The starting design was a nanobody modelled against a largely helical face of FliS, a flagellar secretion chaperone from Paenibacillaceae. All structures and binding effects here were inferred by computation, not observed in experiments.

FliS sequence: MIYSPYQKYQQAQAQTASKSKLLIMLYDGAIRFVKAGIEGIEERNYEKANNNLCKAQAIIHELISSLNFDYPISKELLTMYEYMLHCLIESNIRKNKEKAEEALEYIVDLRETWMQVTKMPGAVGEA

Starting nanobody: QVQLQESGGGLVQPGGSLRLSCAASGTDYGLKFMGWYRQAPGKERELVASIFGRNFTNYAESVEGRFTISRDNVKNTLYLQMNSLKPEDTAMYYCRDLITGSWGQGTQVTVSS

In silico complex, binder last:
Amino acid sequence: MIYSPYQKYQQAQAQTASKSKLLIMLYDGAIRFVKAGIEGIEERNYEKANNNLCKAQAIIHELISSLNFDYPISKELLTMYEYMLHCLIESNIRKNKEKAEEALEYIVDLRETWMQVTKMPGAVGEA
Amino acid sequence: QVQLQESGGGLVQPGGSLRLSCAASGTDYGLKFMGWYRQAPGKERELVASIFGRNFTNYAESVEGRFTISRDNVKNTLYLQMNSLKPEDTAMYYCRDLITGSWGQGTQVTVSS
Repeated sequence: MIYSPYQKYQQAQAQTASKSKLLIMLYDGAIRFVKAGIEGIEERNYEKANNNLCKAQAIIHELISSLNFDYPISKELLTMYEYMLHCLIESNIRKNKEKAEEALEYIVDLRETWMQVTKMPGAVGEA
Repeated sequence: QVQLQESGGGLVQPGGSLRLSCAASGTDYGLKFMGWYRQAPGKERELVASIFGRNFTNYAESVEGRFTISRDNVKNTLYLQMNSLKPEDTAMYYCRDLITGSWGQGTQVTVSS
């Protein structure tokens, strides 16, 4: 395969932007599924709770599998993701919405934090 | 270029307390993903505590319950409150920005009777 340096540069930029969008979409998906799972628990609709909490767990597994351990942050993200997975599993087994609410808090905080990290302070739209 | 400078180290007796500070500059995202590490002579640098996002914290088993990581986003400063210090806590302590991997220069903590 033959690549020009210009095409390689553009491809790297496109992959970086796509990974950022994918990350936020995964967090948003996980948030929606956890909220629906909590609703299922509150309604005593345990099929709804199970289906949605399992889908949230699948997203957390996807986040874990996408980690690149060449970066120093990835080991700590793994710890956080594993704890969130524990919370979602425990919530689904025991139908305990409080554990799912704890996981939801962490997912929302991560999503908001990553939004802040990917935005330049005061620079966007001014240059 | 994230720049990190630790301070607050020193000599303390066992059971004493110290508060380490890490002043940060050059970060566009603040102190969102930070850690404290330590390195004793002849040993590898090890994680002591980390703080992610608002309040997700993680501690090494050897310091849990004794050390507290925190930050002040207004002063752009990361802290490590170290209580009930033991001789085994003697090490050079470093803060680290986990986004860039950047290290501070370190501050020495020595716990001896």

In the nanobody's CDR1, F33 lay against target I73, L110, T113 and W114, and K32 hydrogen-bonded to target Q116. CDR2 placed F52 and F56 around target M80, with S50 hydrogen-bonded to target E76. CDR3 met target P72, I73, W114 and V117. Every mutation below was made in the nanobody, and "the parent" means the best design up to that point.

## Design 1: D28→E + G53→K + F56→W

D28 had rested on target M120, G53 had grazed D109 and T113, and F56 had covered T79, M80, Y83 and Y106. Computed binding went up, making this the parent. E28 and W56 kept the same partners, while K53 leaned on target D109 and formed a salt bridge with E112. The charge pairing and the broader ring may both have helped, but their effects were not separated here.

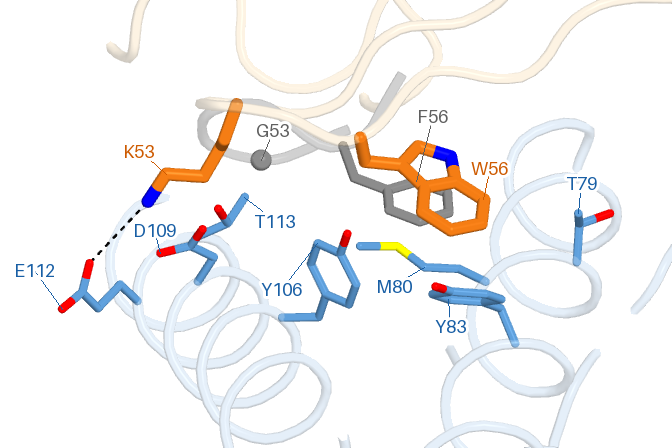
F56→W and G53→K by target T79, M80, Y83, Y106, D109, E112 and T113, with old side chains gray, new ones orange and target residues blue. Only one of the repeated predictions is pictured each time, with dashes for its possible hydrogen bonds; only those that persist from model to model count as bonds in the text.

## Design 2: S50→A + K53→R + R96→I

S50 had hydrogen-bonded to target E76, K53 had paired with E112, and R96 had touched P72. Computed binding fell sharply, and no reliable pose emerged. Losing the serine hydroxyl was one possible cause, though either other mutation could have contributed.

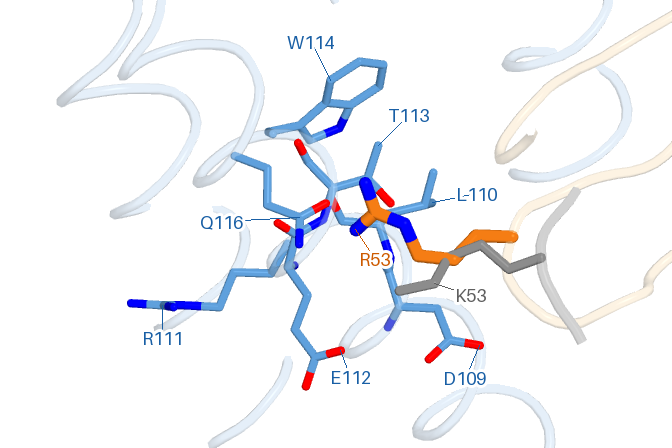
K53→R overlaid on the parent's pose, near target D109 through W114 and Q116.

## Design 3: W56→L

The tryptophan had spanned target T79, M80, Y83 and Y106. This mutation alone sent computed binding far down, and the nanobody could not be placed with confidence. Leucine is hydrophobic too, so this tyrosine-lined patch probably needed a broad, flat ring.

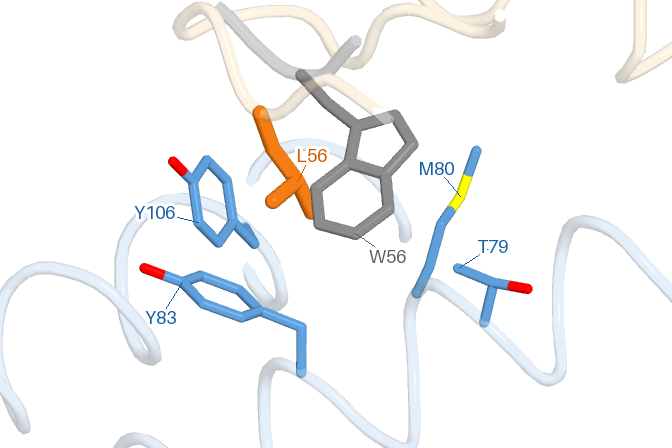
W56→L beside target T79, M80, Y83 and Y106.

## Design 4: F33→W

In the parent, F33 touched target I73 and E76. Computed binding rose, and the mutation was carried forward. W33 kept those contacts and also reached target L77, M80 and L110, suggesting that the larger ring filled this hydrophobic surface more completely.

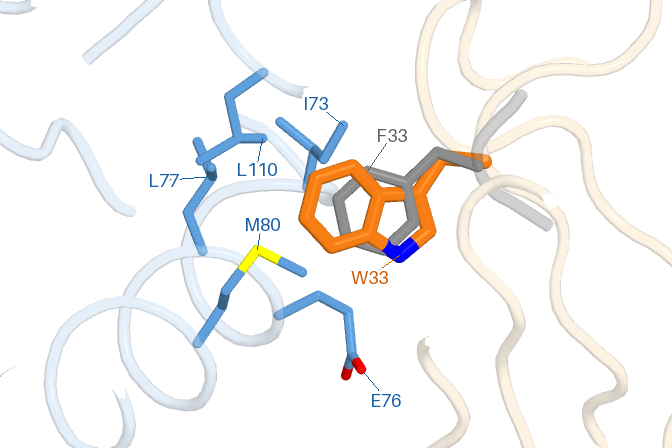
F33→W among target I73, E76, L77, M80 and L110.

## Design 5: R54→K

R54 had no stable contact with FliS in the parent. Computed binding stayed about level, and the parent was kept. Lysine found no lasting partner either, which probably explained why trading one positive side chain for another mattered so little.

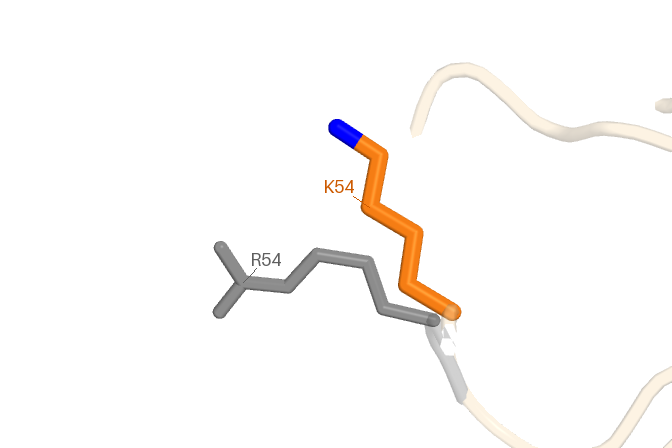
R54→K, with no target residue near enough to draw.

## Design 6: E28→S + W33→F + W56→F

E28 had touched target M120, W33 the patch around L77, and W56 the patch around Y83. The result was a steep drop in computed binding. S28 and F56 kept their partners, but F33 held only target I73 and L110, and nanobody F52 lost target T113. Shrinking both rings likely left less hydrophobic surface buried.

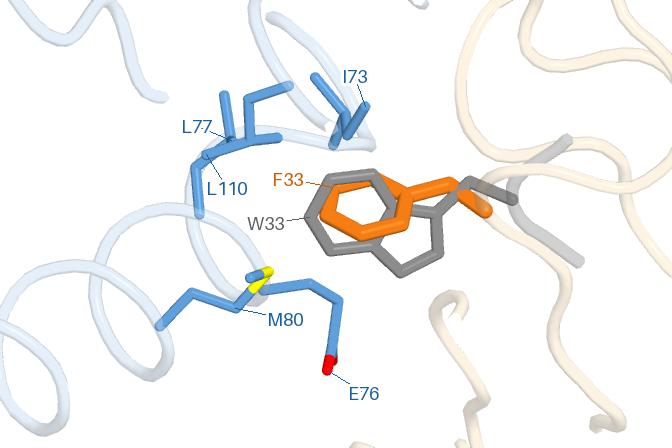
W33→F among target I73, E76, L77, M80 and L110.

## Design 7: E28→T + Y29→F + W56→F

E28 and Y29 had shared target M120, Y29 also met V117, and W56 lay on the Y83 patch. Computed binding went down. T28 only brushed M120, F29 added target Q116, and F56 kept its neighbours, while nanobody F52 again lost target T113. The smaller ring at 56 was a reasonable suspect, although it was never tested alone.

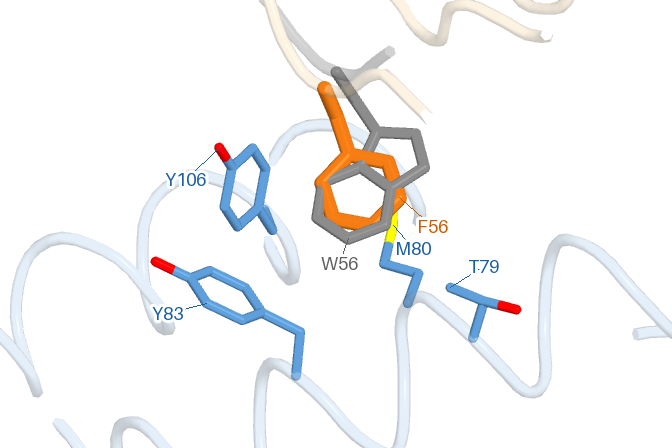
W56→F against target T79, M80, Y83 and Y106.

## Design 8: E28→I + W33→F

E28 had sat against target M120, and W33 against I73, E76, L77, M80 and L110. Computed binding dropped a long way. I28 made no persistent contact and F33 missed L77 and L110, though nanobody Y29 gained target Q116. This fitted the preference for tryptophan in design 4, with position 28 perhaps adding to the loss.

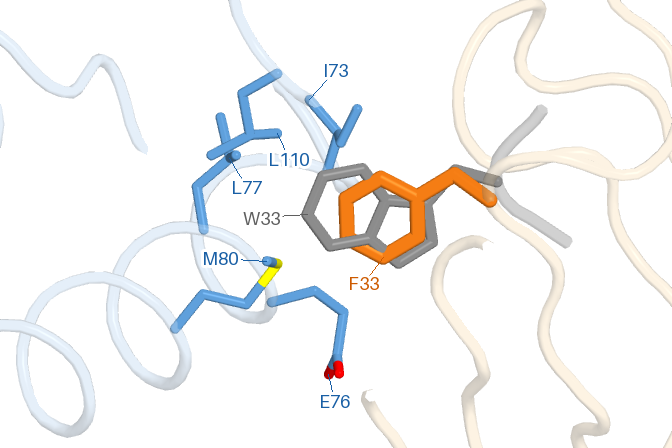
W33→F with target I73, E76, L77, M80 and L110.

## Design 9: Y29→K + R96→M

Y29 had lain on target V117 and M120, and R96 on P72. Computed binding went up, and this became the parent. K29 touched target Q116 instead, and M96 stayed on P72. Nanobody K32, L47 and L98 gained packing against target Q116, E76 and P72, respectively. Methionine may have suited the nonpolar proline better than arginine did, but neither mutation could be credited alone.

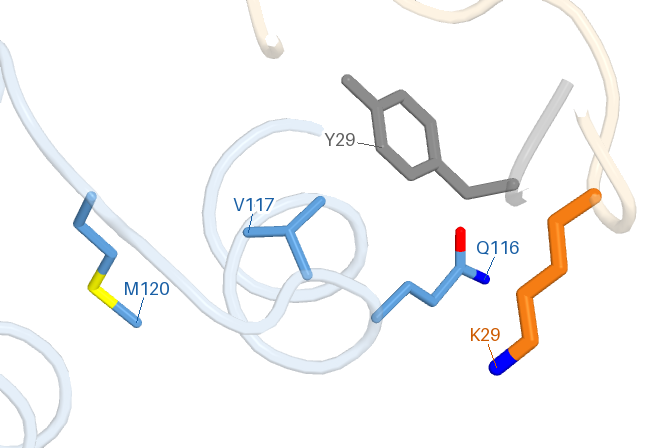
Y29→K near target Q116, V117 and M120.

## Design 10: W56→Q

W56 still covered target T79, M80, Y83 and Y106 in the parent. With glutamine, computed binding went down heavily. The pose shifted, Q56 retained only Y83, and nanobody K32 and S50 lost packing contacts. A smaller, polar amide apparently could not replace the ring as an anchor.

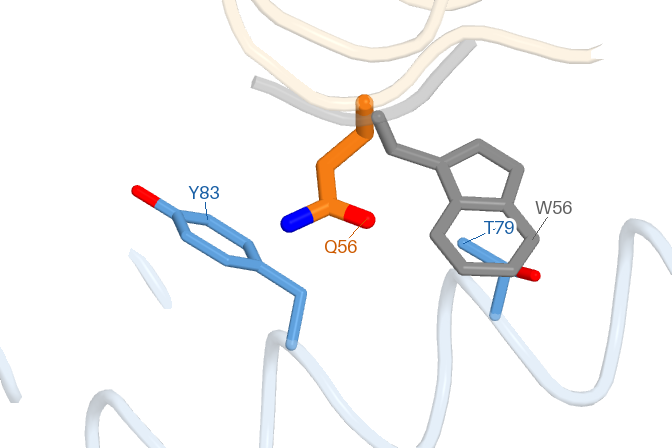
W56→Q by target T79 and Y83, with the parent overlaid on the new pose.

## Design 11: W33→A + S50→G + N58→D

W33 had filled the patch around target L77, while S50 and N58 both hydrogen-bonded to target E76. Computed binding plunged, leaving no trustworthy pose. Removing a large ring and a hydroxyl, and putting a negative charge near E76, could each have hurt.

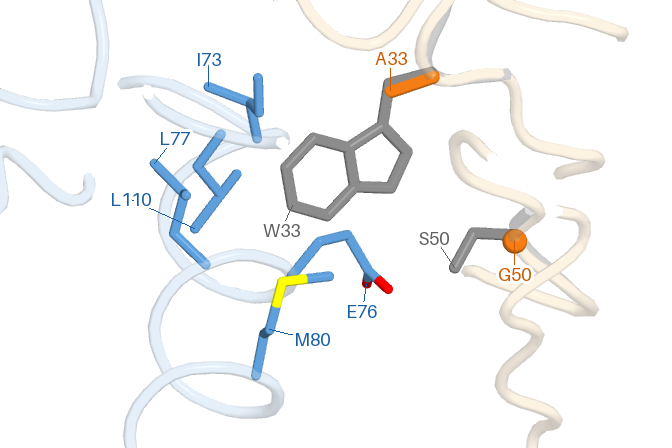
W33→A and S50→G overlaid on the parent's pose, with target I73, E76, L77, M80 and L110.

## Design 12: S50→G + L98→Y

S50 had bonded to target E76, and L98 had nestled against P72, I73 and E76. A large fall in computed binding followed, with no dependable pose to inspect. Glycine could not supply the side-chain hydrogen bond, and tyrosine may have been too bulky for the leucine's place.

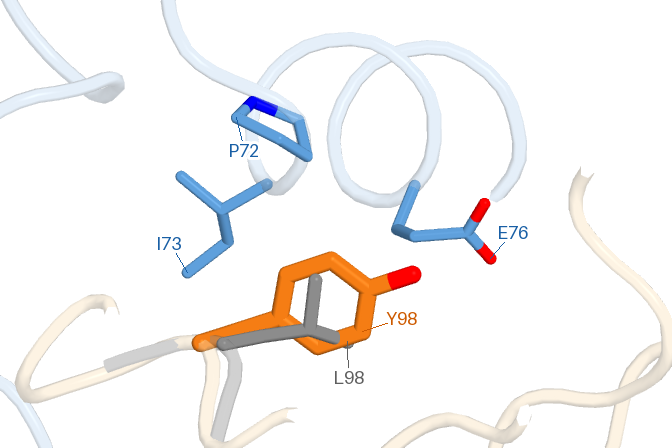
L98→Y overlaid on the parent's pose, beside target P72, I73 and E76.

## Design 13: S50→R + F52→W

S50 had engaged target E76, while F52 lay across M80, D109, L110 and T113. Computed binding went far down, and the placement became uncertain. Arginine can pair with glutamate in principle, but two enlarged side chains may have overcrowded the middle of the interface.

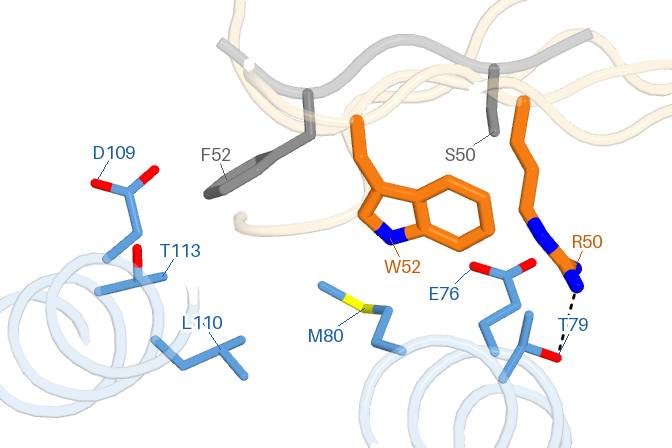
F52→W and S50→R near target E76, T79, M80, D109, L110 and T113.

## Design 14: S50→G + F52→L

The same serine had held target E76, and the phenylalanine had covered the surface around L110. Computed binding sank steeply, and no convincing pose was found. Loss of the hydrogen bond, the aromatic surface or both could have been responsible.

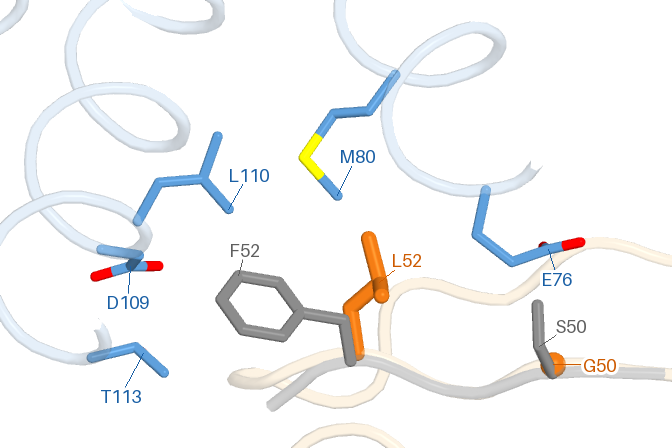
F52→L and S50→G overlaid on the parent's pose, with target E76, M80, D109, L110 and T113.

## Design 15: N55→Q

N55 had only skimmed target E105. Computed binding was essentially unchanged, so the parent stayed. The longer Q55 reached target Y106 and hydrogen-bonded to D109, and the contacts did not explain why this brought no gain.

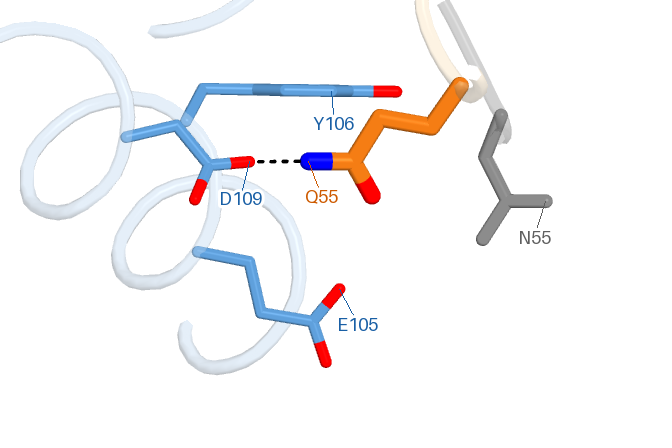
N55→Q near target E105, Y106 and D109.

## Design 16: N55→D

This mutation replaced the same asparagine, at the fringe of target E105. Computed binding hardly moved, and the parent was again retained. D55 grazed target Y106, while nanobody S50 and I99 lost packing against target E76 and V117, respectively. Position 55 seemed too peripheral to matter much.

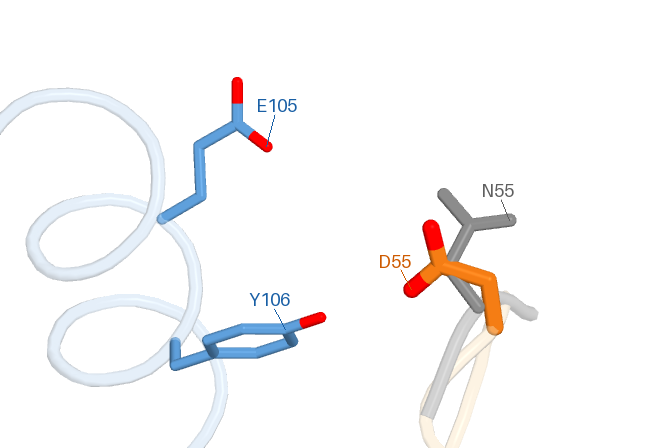
N55→D near target E105 and Y106.

## What the predictions favored

Design 9 was the best overall, with computed binding far above the start. It carried D28→E + Y29→K + F33→W + G53→K + F56→W + R96→M.

Its sequence: QVQLQESGGGLVQPGGSLRLSCAASGTEKGLKWMGWYRQAPGKERELVASIFKRNWTNYAESVEGRFTISRDNVKNTLYLQMNSLKPEDTAMYYCMDLITGSWGQGTQVTVSS

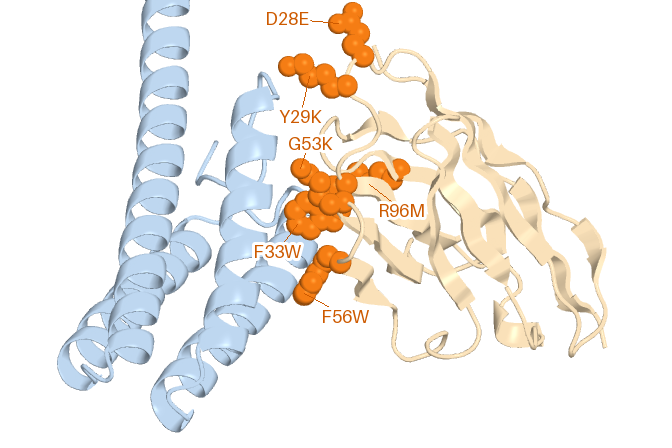
The final complex, with FliS pale blue, the nanobody pale orange and side chains that differ from the start as orange spheres.

The predictions most clearly favored two large aromatics on the nanobody: W33 on target I73, L77, M80 and L110, and W56 on target T79, M80, Y83 and Y106. Single mutations supported the importance of both positions. The favored interface also kept F52 on target M80 and L110, with small polar S50 and N58 hydrogen-bonding to target E76. Every design that replaced S50 lost much computed binding, though each carried other mutations too.

Around that core, the best model placed nonpolar M96 and L98 on target P72, K53 by acidic D109, and K29 by Q116, choices tested only in combination. Nanobody positions 54 and 55 tolerated the modest swaps tried. The predictions argued against shrinking either tryptophan or putting an aliphatic or polar residue at 56 and, less directly, against resizing F52, enlarging L98 or removing the hydrogen-bond partners of target E76.